The surface that the binder covers on Replication factor A protein 3, from Aphidomorpha, is a largely hydrophobic helix face, bordered by loops that carry aromatic and acidic side chains. A 70-residue minibinder lies across it, making contact mainly through its first two helices.

Target sequence: MESVTIPTRAYVNGSFLQKFTDKAVTLIGNVLKVSPDGKSLTMQTTDDQVVTVNFHEPIDSALDGWVEVHGLAKDKGTVAGESYYNLPSSITDDFDKPQFNEAVSLIFSLSNPLK

Starting binder: SNNALPYRVLVDYFGGKMTESMAKVFLEAKKAGAKFSSPEEVRRYARENVGVELSEEEIERLFEYLKANQ

Modelled complex:
Amino acid sequence: MESVTIPTRAYVNGSFLQKFTDKAVTLIGNVLKVSPDGKSLTMQTTDDQVVTVNFHEPIDSALDGWVEVHGLAKDKGTVAGESYYNLPSSITDDFDKPQFNEAVSLIFSLSNPLK
Amino acid sequence: SNNALPYRVLVDYFGGKMTESMAKVFLEAKKAGAKFSSPEEVRRYARENVGVELSEEEIERLFEYLKANQ
């Protein structure tokens, strides 16, 4: 057992999102639009699915590019957003989306990982 | 280059016990279906197939993770 446990949110993509209904997730996507009231973010995931993130408070209406969302997975490709972060171009430039999706799939195929 | 995000998935899953270099080797080994019987096999694989040099601590920890998941 580790002496310090840091809570983690599972990284998911669009395909795995439904497996995490009502669970904390980390979802990465490219911004498609922010609603007029600033409370809905529509983004395209690394596996090209369109996901809507709903926030309790308005977000930056000028948000664009790649973002990392922390929230609770909900039904039908939605997320109850808790926080969001722009990802700098230094980590998203030439982003290997297929390899990211493979890493997500690998994690959920593992058994008996060391903790 | 800028492939940090796929490895970040692995680093995060292992709660910070996995470095980015370890994550590179882990991902490649799993994609290739490689299996390991000793830490030295892991070191050789890392050097020859991934191009990374891992510390003794990284090798021991990575071997444990690979063994538990093969």

All structures and effects on binding here come from a prediction model, so they are plausible estimates rather than measurements. Each round mutates the best binder so far, called the parent, and is judged against it.

## Round 1: L10→F

L10→F sharply decreases predicted affinity. In helix 1, the leucine touches target I107, while phenylalanine also reaches A103 and L106. A broader hydrophobic contact would ordinarily seem helpful, so the contacts do not explain the loss.

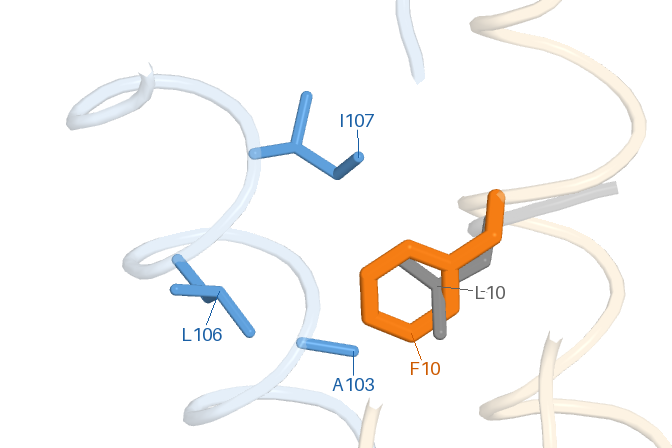
L10→F beside target A103, L106 and I107, with the old side chain gray, the new one orange and target residues blue. Only one of the repeated predictions is pictured each time, with dashes for its possible hydrogen bonds; a bond that most other predictions lack is treated as absent in the text.

## Round 2: N3→Q

N3→Q is predicted to be tolerated. In the binder's N-terminal loop, asparagine grazes target D94, D96 and Q99, and glutamine merely brushes I91. Neither amide finds a firm partner. Neutral mutations, like damaging ones, are not kept.

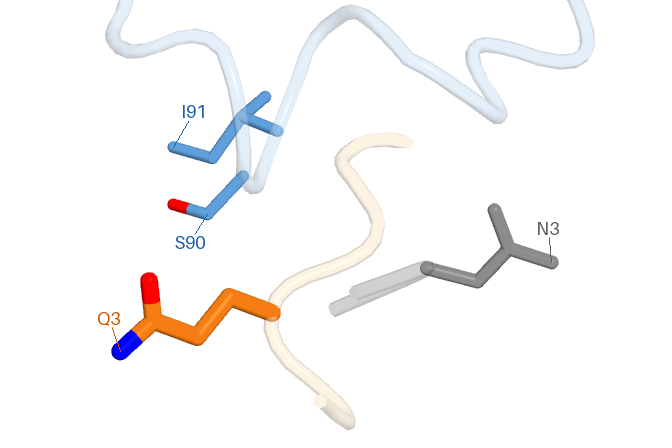
N3→Q near target S90 and I91, with the old binder laid onto the new pose.

## Round 3: V9→Y

With V9→Y, predicted binding is much weaker. The valine, in helix 1, nestles among target Y11, F100, A103 and V104, whereas the mutant cannot be placed reliably. The pocket is probably too tight for a large aromatic ring.

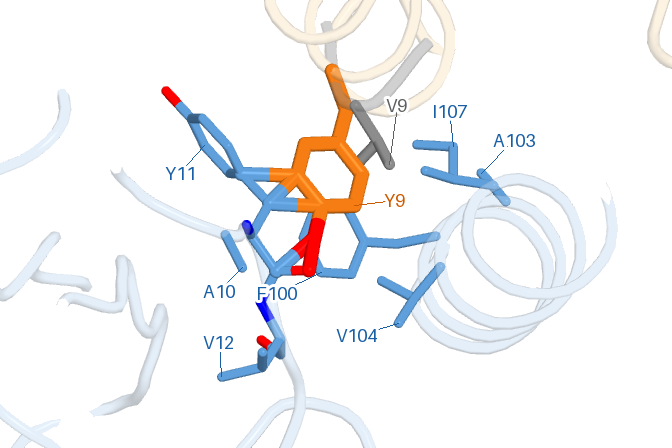
V9→Y among target Y11, F100, A103 and V104.

## Round 4: K17→H

K17→H leaves predicted affinity essentially unchanged. This loop lysine only skims target E2, and histidine makes no lasting contact, so there seems to be little to lose.

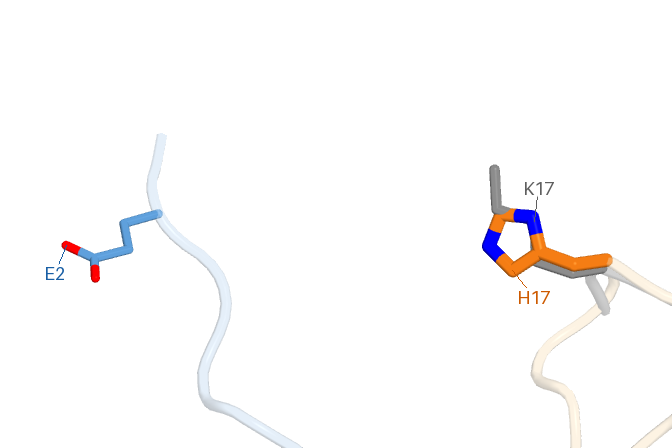
K17→H near target E2.

## Round 5: A68→N

The predicted effect of A68→N is neutral. Neither side chain at this helix 4 position engages the target consistently, which may be why the added polarity makes no difference.

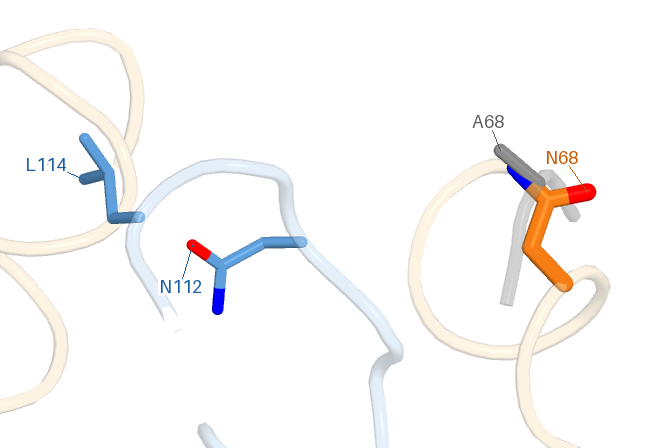
A68→N with target N112 and L114.

## Round 6: A68→R

A68→R is also predicted to be tolerated. Unlike alanine, the long arginine reaches target M1 and hydrogen-bonds to the backbone of E2, while binder Y13 picks up target V4. Chain ends are often mobile, so these contacts may be worth little.

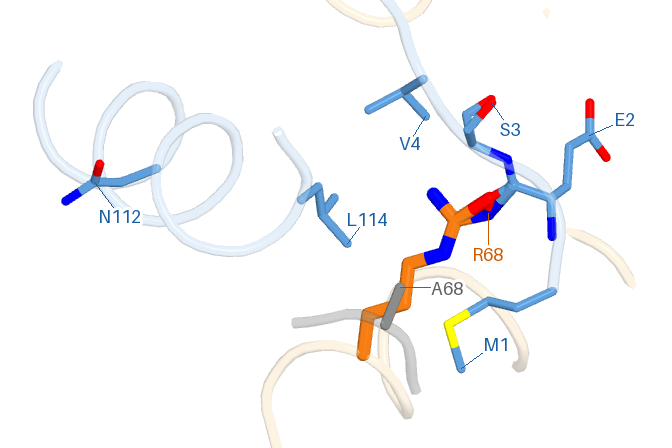
A68→R with target M1, E2, S3 and V4.

## Round 7: V9→F + N69→D

V9→F + N69→D is predicted to be severely damaging. In the parent, V9 fills its pocket and N69, in helix 4, rests against target L110. The mutant has no dependable placement. Crowding at position 9 would agree with round 3, but the new charge at 69 could also contribute.

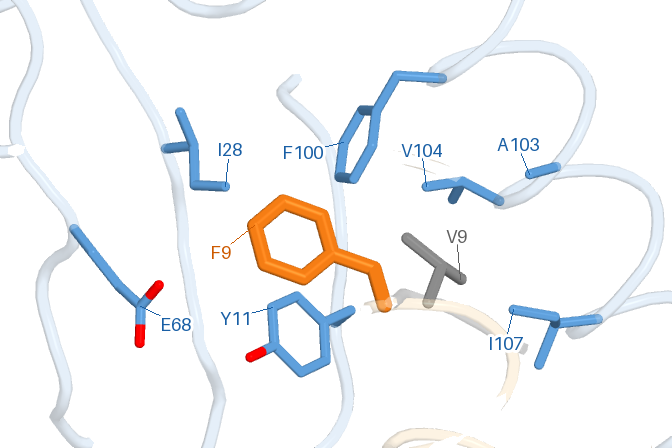
V9→F among target Y11, F100, A103 and V104.

## Round 8: Y13→D

Predicted binding holds steady with Y13→D. The helix 1 tyrosine lies against target I107 and L110. Aspartate keeps I107, meets target P7 and Y11, and hydrogen-bonds to the Y11 backbone. Elsewhere, binder N2, L10 and F14 gain contacts, while L27 loses target Q99. The gains and losses plausibly cancel.

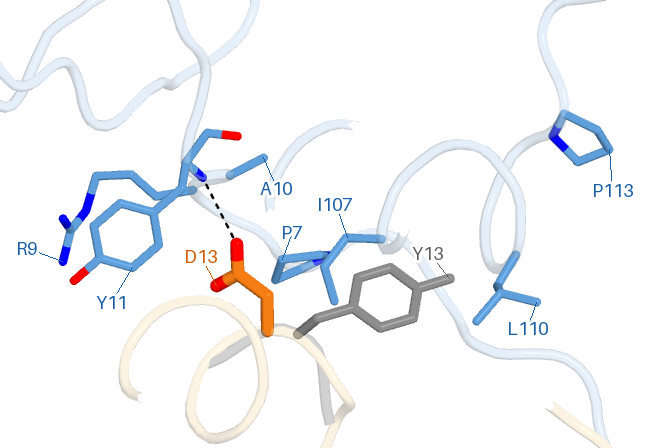
Y13→D with target P7, Y11, I107 and L110.

## Round 9: L5→H

L5→H decreases predicted affinity. In helix 1, leucine sits in a hydrophobic cluster of target I91, F95 and F100, of which histidine retains only F95. The polar ring probably suits this cluster poorly, and new contacts elsewhere, including a salt bridge from binder K17 to target E2, do not compensate.

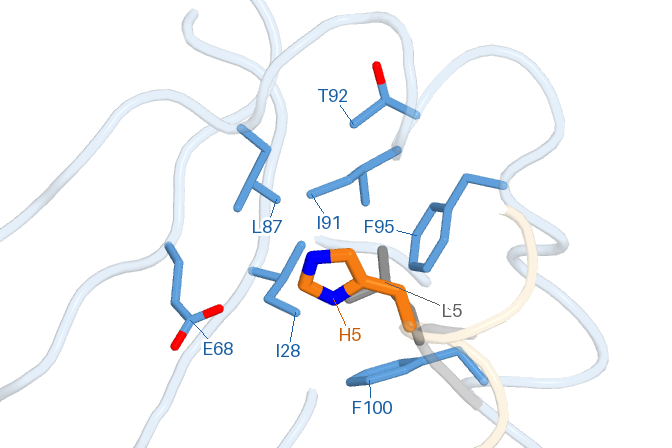
L5→H beside target I91, F95 and F100.

## Round 10: N2→Y

For N2→Y, the predicted effect is negative. The loop asparagine hydrogen-bonds to the backbone of target D93, whereas tyrosine only grazes I91. A compact amide appears better suited to holding this stretch of backbone.

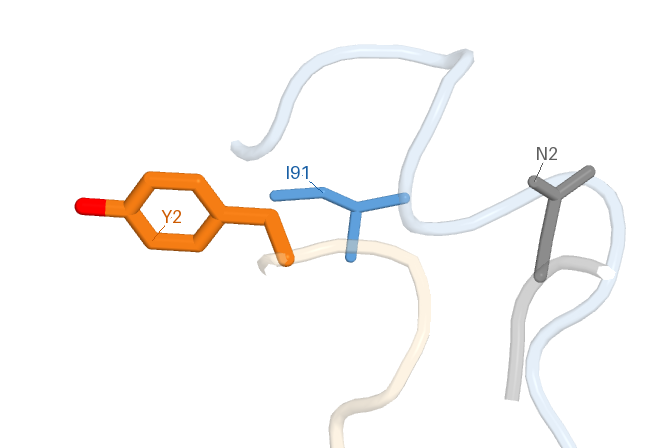
N2→Y near target I91, with the old binder laid onto the new pose.

## Round 11: Y13→R

Y13→R makes predicted binding weaker. Arginine keeps target I107, trades L110 for P7 and P113, and hydrogen-bonds to the T5 backbone. Aspartate also gave up L110, without penalty, so that loss alone is no explanation. A long, positive side chain may be harder to accommodate here.

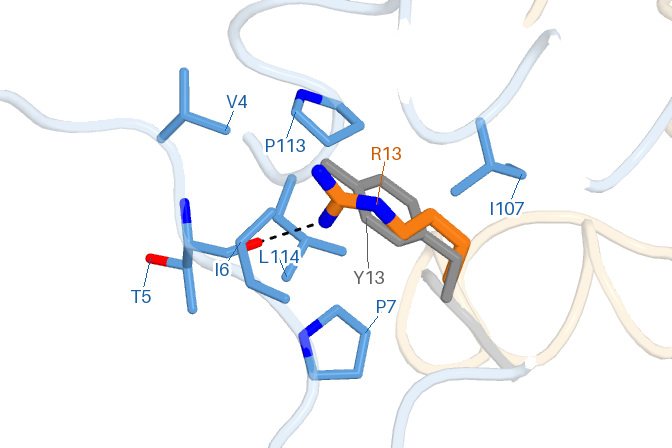
Y13→R with target T5, P7, I107 and P113.

## Round 12: L27→F

L27→F increases predicted affinity. From helix 2, leucine reaches only target Q99, but phenylalanine spreads over Q99, E102, A103 and L106. The broad ring probably covers helix surface that leucine left open. Binder S1 also gains a hydrogen bond to target D94, and binder N2 meets target I91. This design becomes the parent.

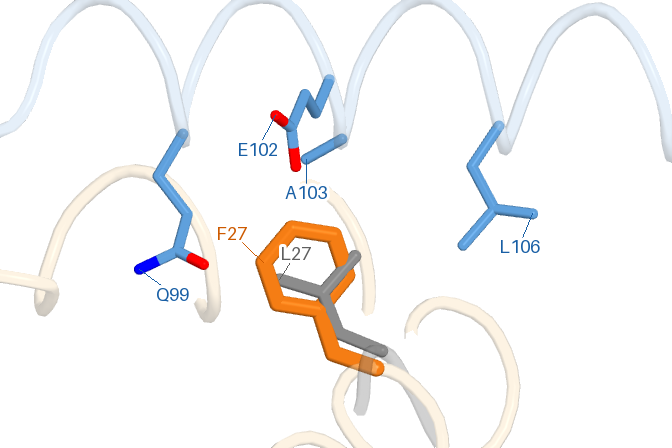
L27→F against target Q99, E102, A103 and L106.

## Round 13: P6→V

P6→V is predicted to be advantageous. Both residues touch target Q99 and F100, and binder N3 loses a hydrogen bond to Q99, so the contacts do not account for the gain. Removing proline's backbone constraint may let helix 1 settle better. The parent now carries V6 and F27.

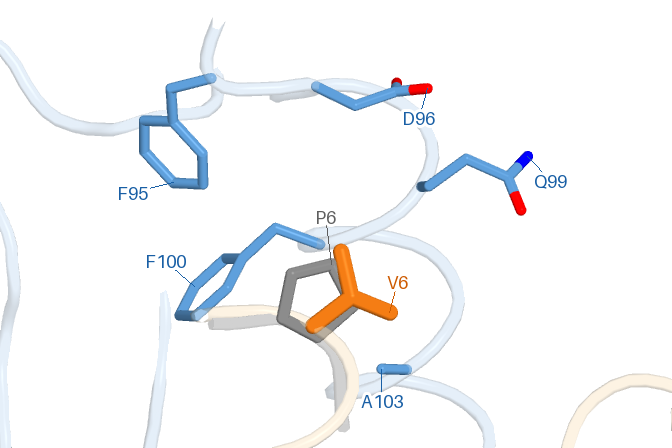
P6→V beside target Q99 and F100.

## Round 14: V9→F + Y13→A

With V9→F + Y13→A, predicted affinity decreases steeply. F9 keeps valine's contacts with target Y11, F100 and A103 and adds V104 and I107, while A13 keeps target I107 but loses L110. The two effects cannot be separated, although an aromatic residue at position 9 again accompanies a large loss.

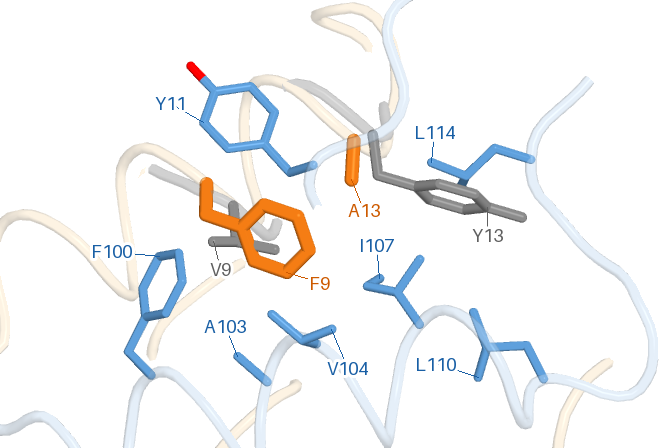
V9→F + Y13→A with target Y11, F100, A103, V104, I107 and L110.

## Round 15: D12→F

D12→F is predicted to be damaging. The helix 1 aspartate touches target Y11, and phenylalanine touches both Y11 and target R9. An acidic side chain may suit the neighborhood of that arginine better than a bulky hydrophobic one.

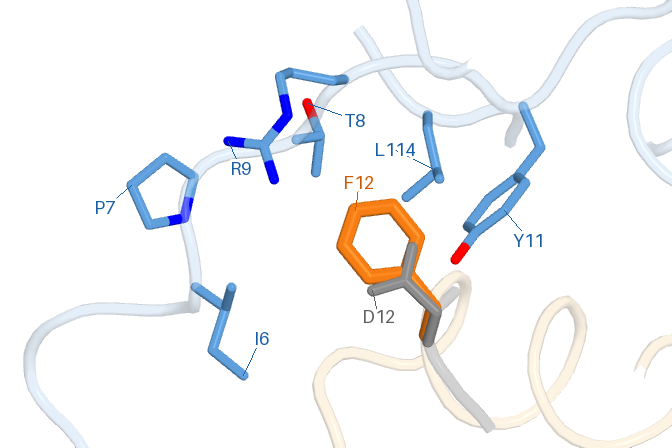
D12→F beside target R9 and Y11.

## Round 16: Y13→L

After Y13→L, predicted binding is weaker. Leucine holds target I107 but no longer reaches L110. Other contacts come and go, with binder D12 losing target Y11 and binder F27 losing target E102. Since aspartate was tolerated in an earlier parent, hydrophobicity alone does not seem to govern this position.

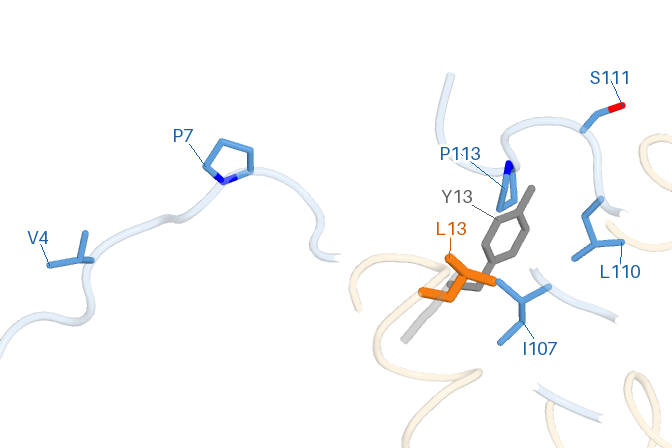
Y13→L with target P7, I107 and L110.

## Round 17: N2→L + D12→F

The predicted effect of N2→L + D12→F is strongly negative. In the parent, N2 hydrogen-bonds to the backbone of target S90 and D93, and D12 touches target Y11. No trustworthy binding arrangement emerges for the mutant. D12→F alone cost less, which suggests added harm from leucine, whose side chain cannot form hydrogen bonds.

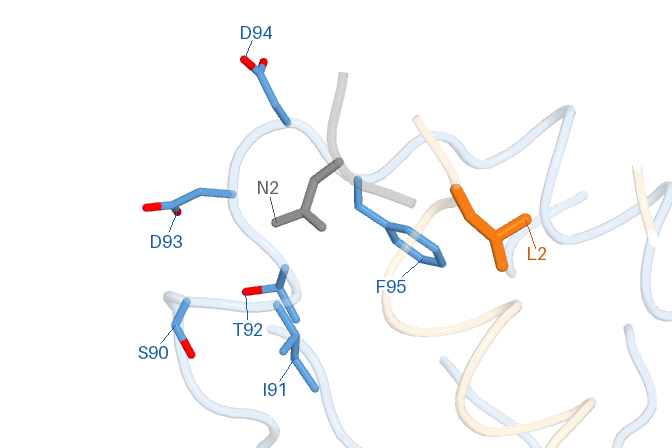
N2→L near target S90, I91, D93 and D94, with the variant laid onto the parent's pose.

## Round 18: N3→Q + L10→F

N3→Q + L10→F gives stronger predicted binding. Where N3 only brushed target D96 and Q99, the longer Q3 hydrogen-bonds to D96. F10 rests against target A103 and I107, which L10 scarcely reached in this parent. Binder N2 gives up some contact with target D94.

In the starting design, N3→Q was neutral and L10→F was predicted to be very damaging. V6 and F27 may have changed how the binder sits, leaving room for the ring, or the two new mutations may depend on each other. Neither can take the credit alone, and both are kept.

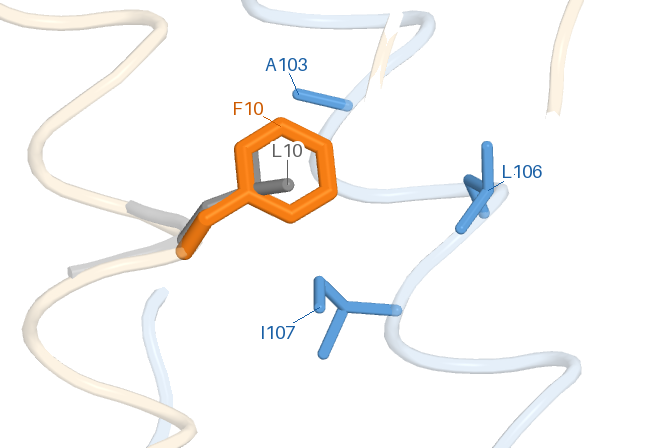
L10→F beside target A103, L106 and I107.

## The resulting design

The best design carries N3→Q + P6→V + L10→F + L27→F. Its predicted binding is much stronger than that of the starting binder, and its interface is modelled with confidence.

Final binder: SNQALVYRVFVDYFGGKMTESMAKVFFEAKKAGAKFSSPEEVRRYARENVGVELSEEEIERLFEYLKANQ

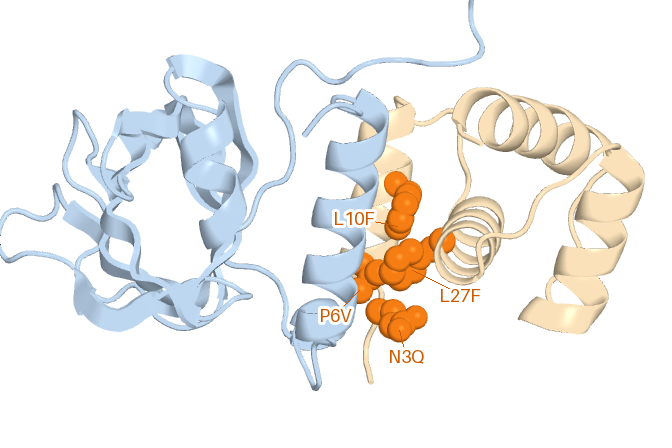
The whole final complex, with the target pale blue, the binder pale orange and the side chains that differ from the start as orange spheres.

## What this target wants

The predictions favor a hydrophobic core in binder helix 1: leucine at 5 against target I28, I91, F95 and F100, valine at 6 against Q99 and F100, and a compact valine at 9 between target Y11 and the target helix. Phenylalanine suits binder position 27, where it spans target Q99, E102, A103 and L106. At position 10 it is favored only in the company of Q3, V6 and F27.

Around this core, the predictions favor polar groups: binder N2 bonding to the backbone of target S90 and D93, binder Q3 reaching target D96, and binder D12 beside target Y11. Position 13 accepts tyrosine or, in the starting design, aspartate. The mutations tried at 17 and 68 make little difference.

The changes to avoid, according to the predictions, are aromatic rings at 9, histidine at 5, tyrosine or leucine at 2, phenylalanine at 12, and arginine or leucine at 13.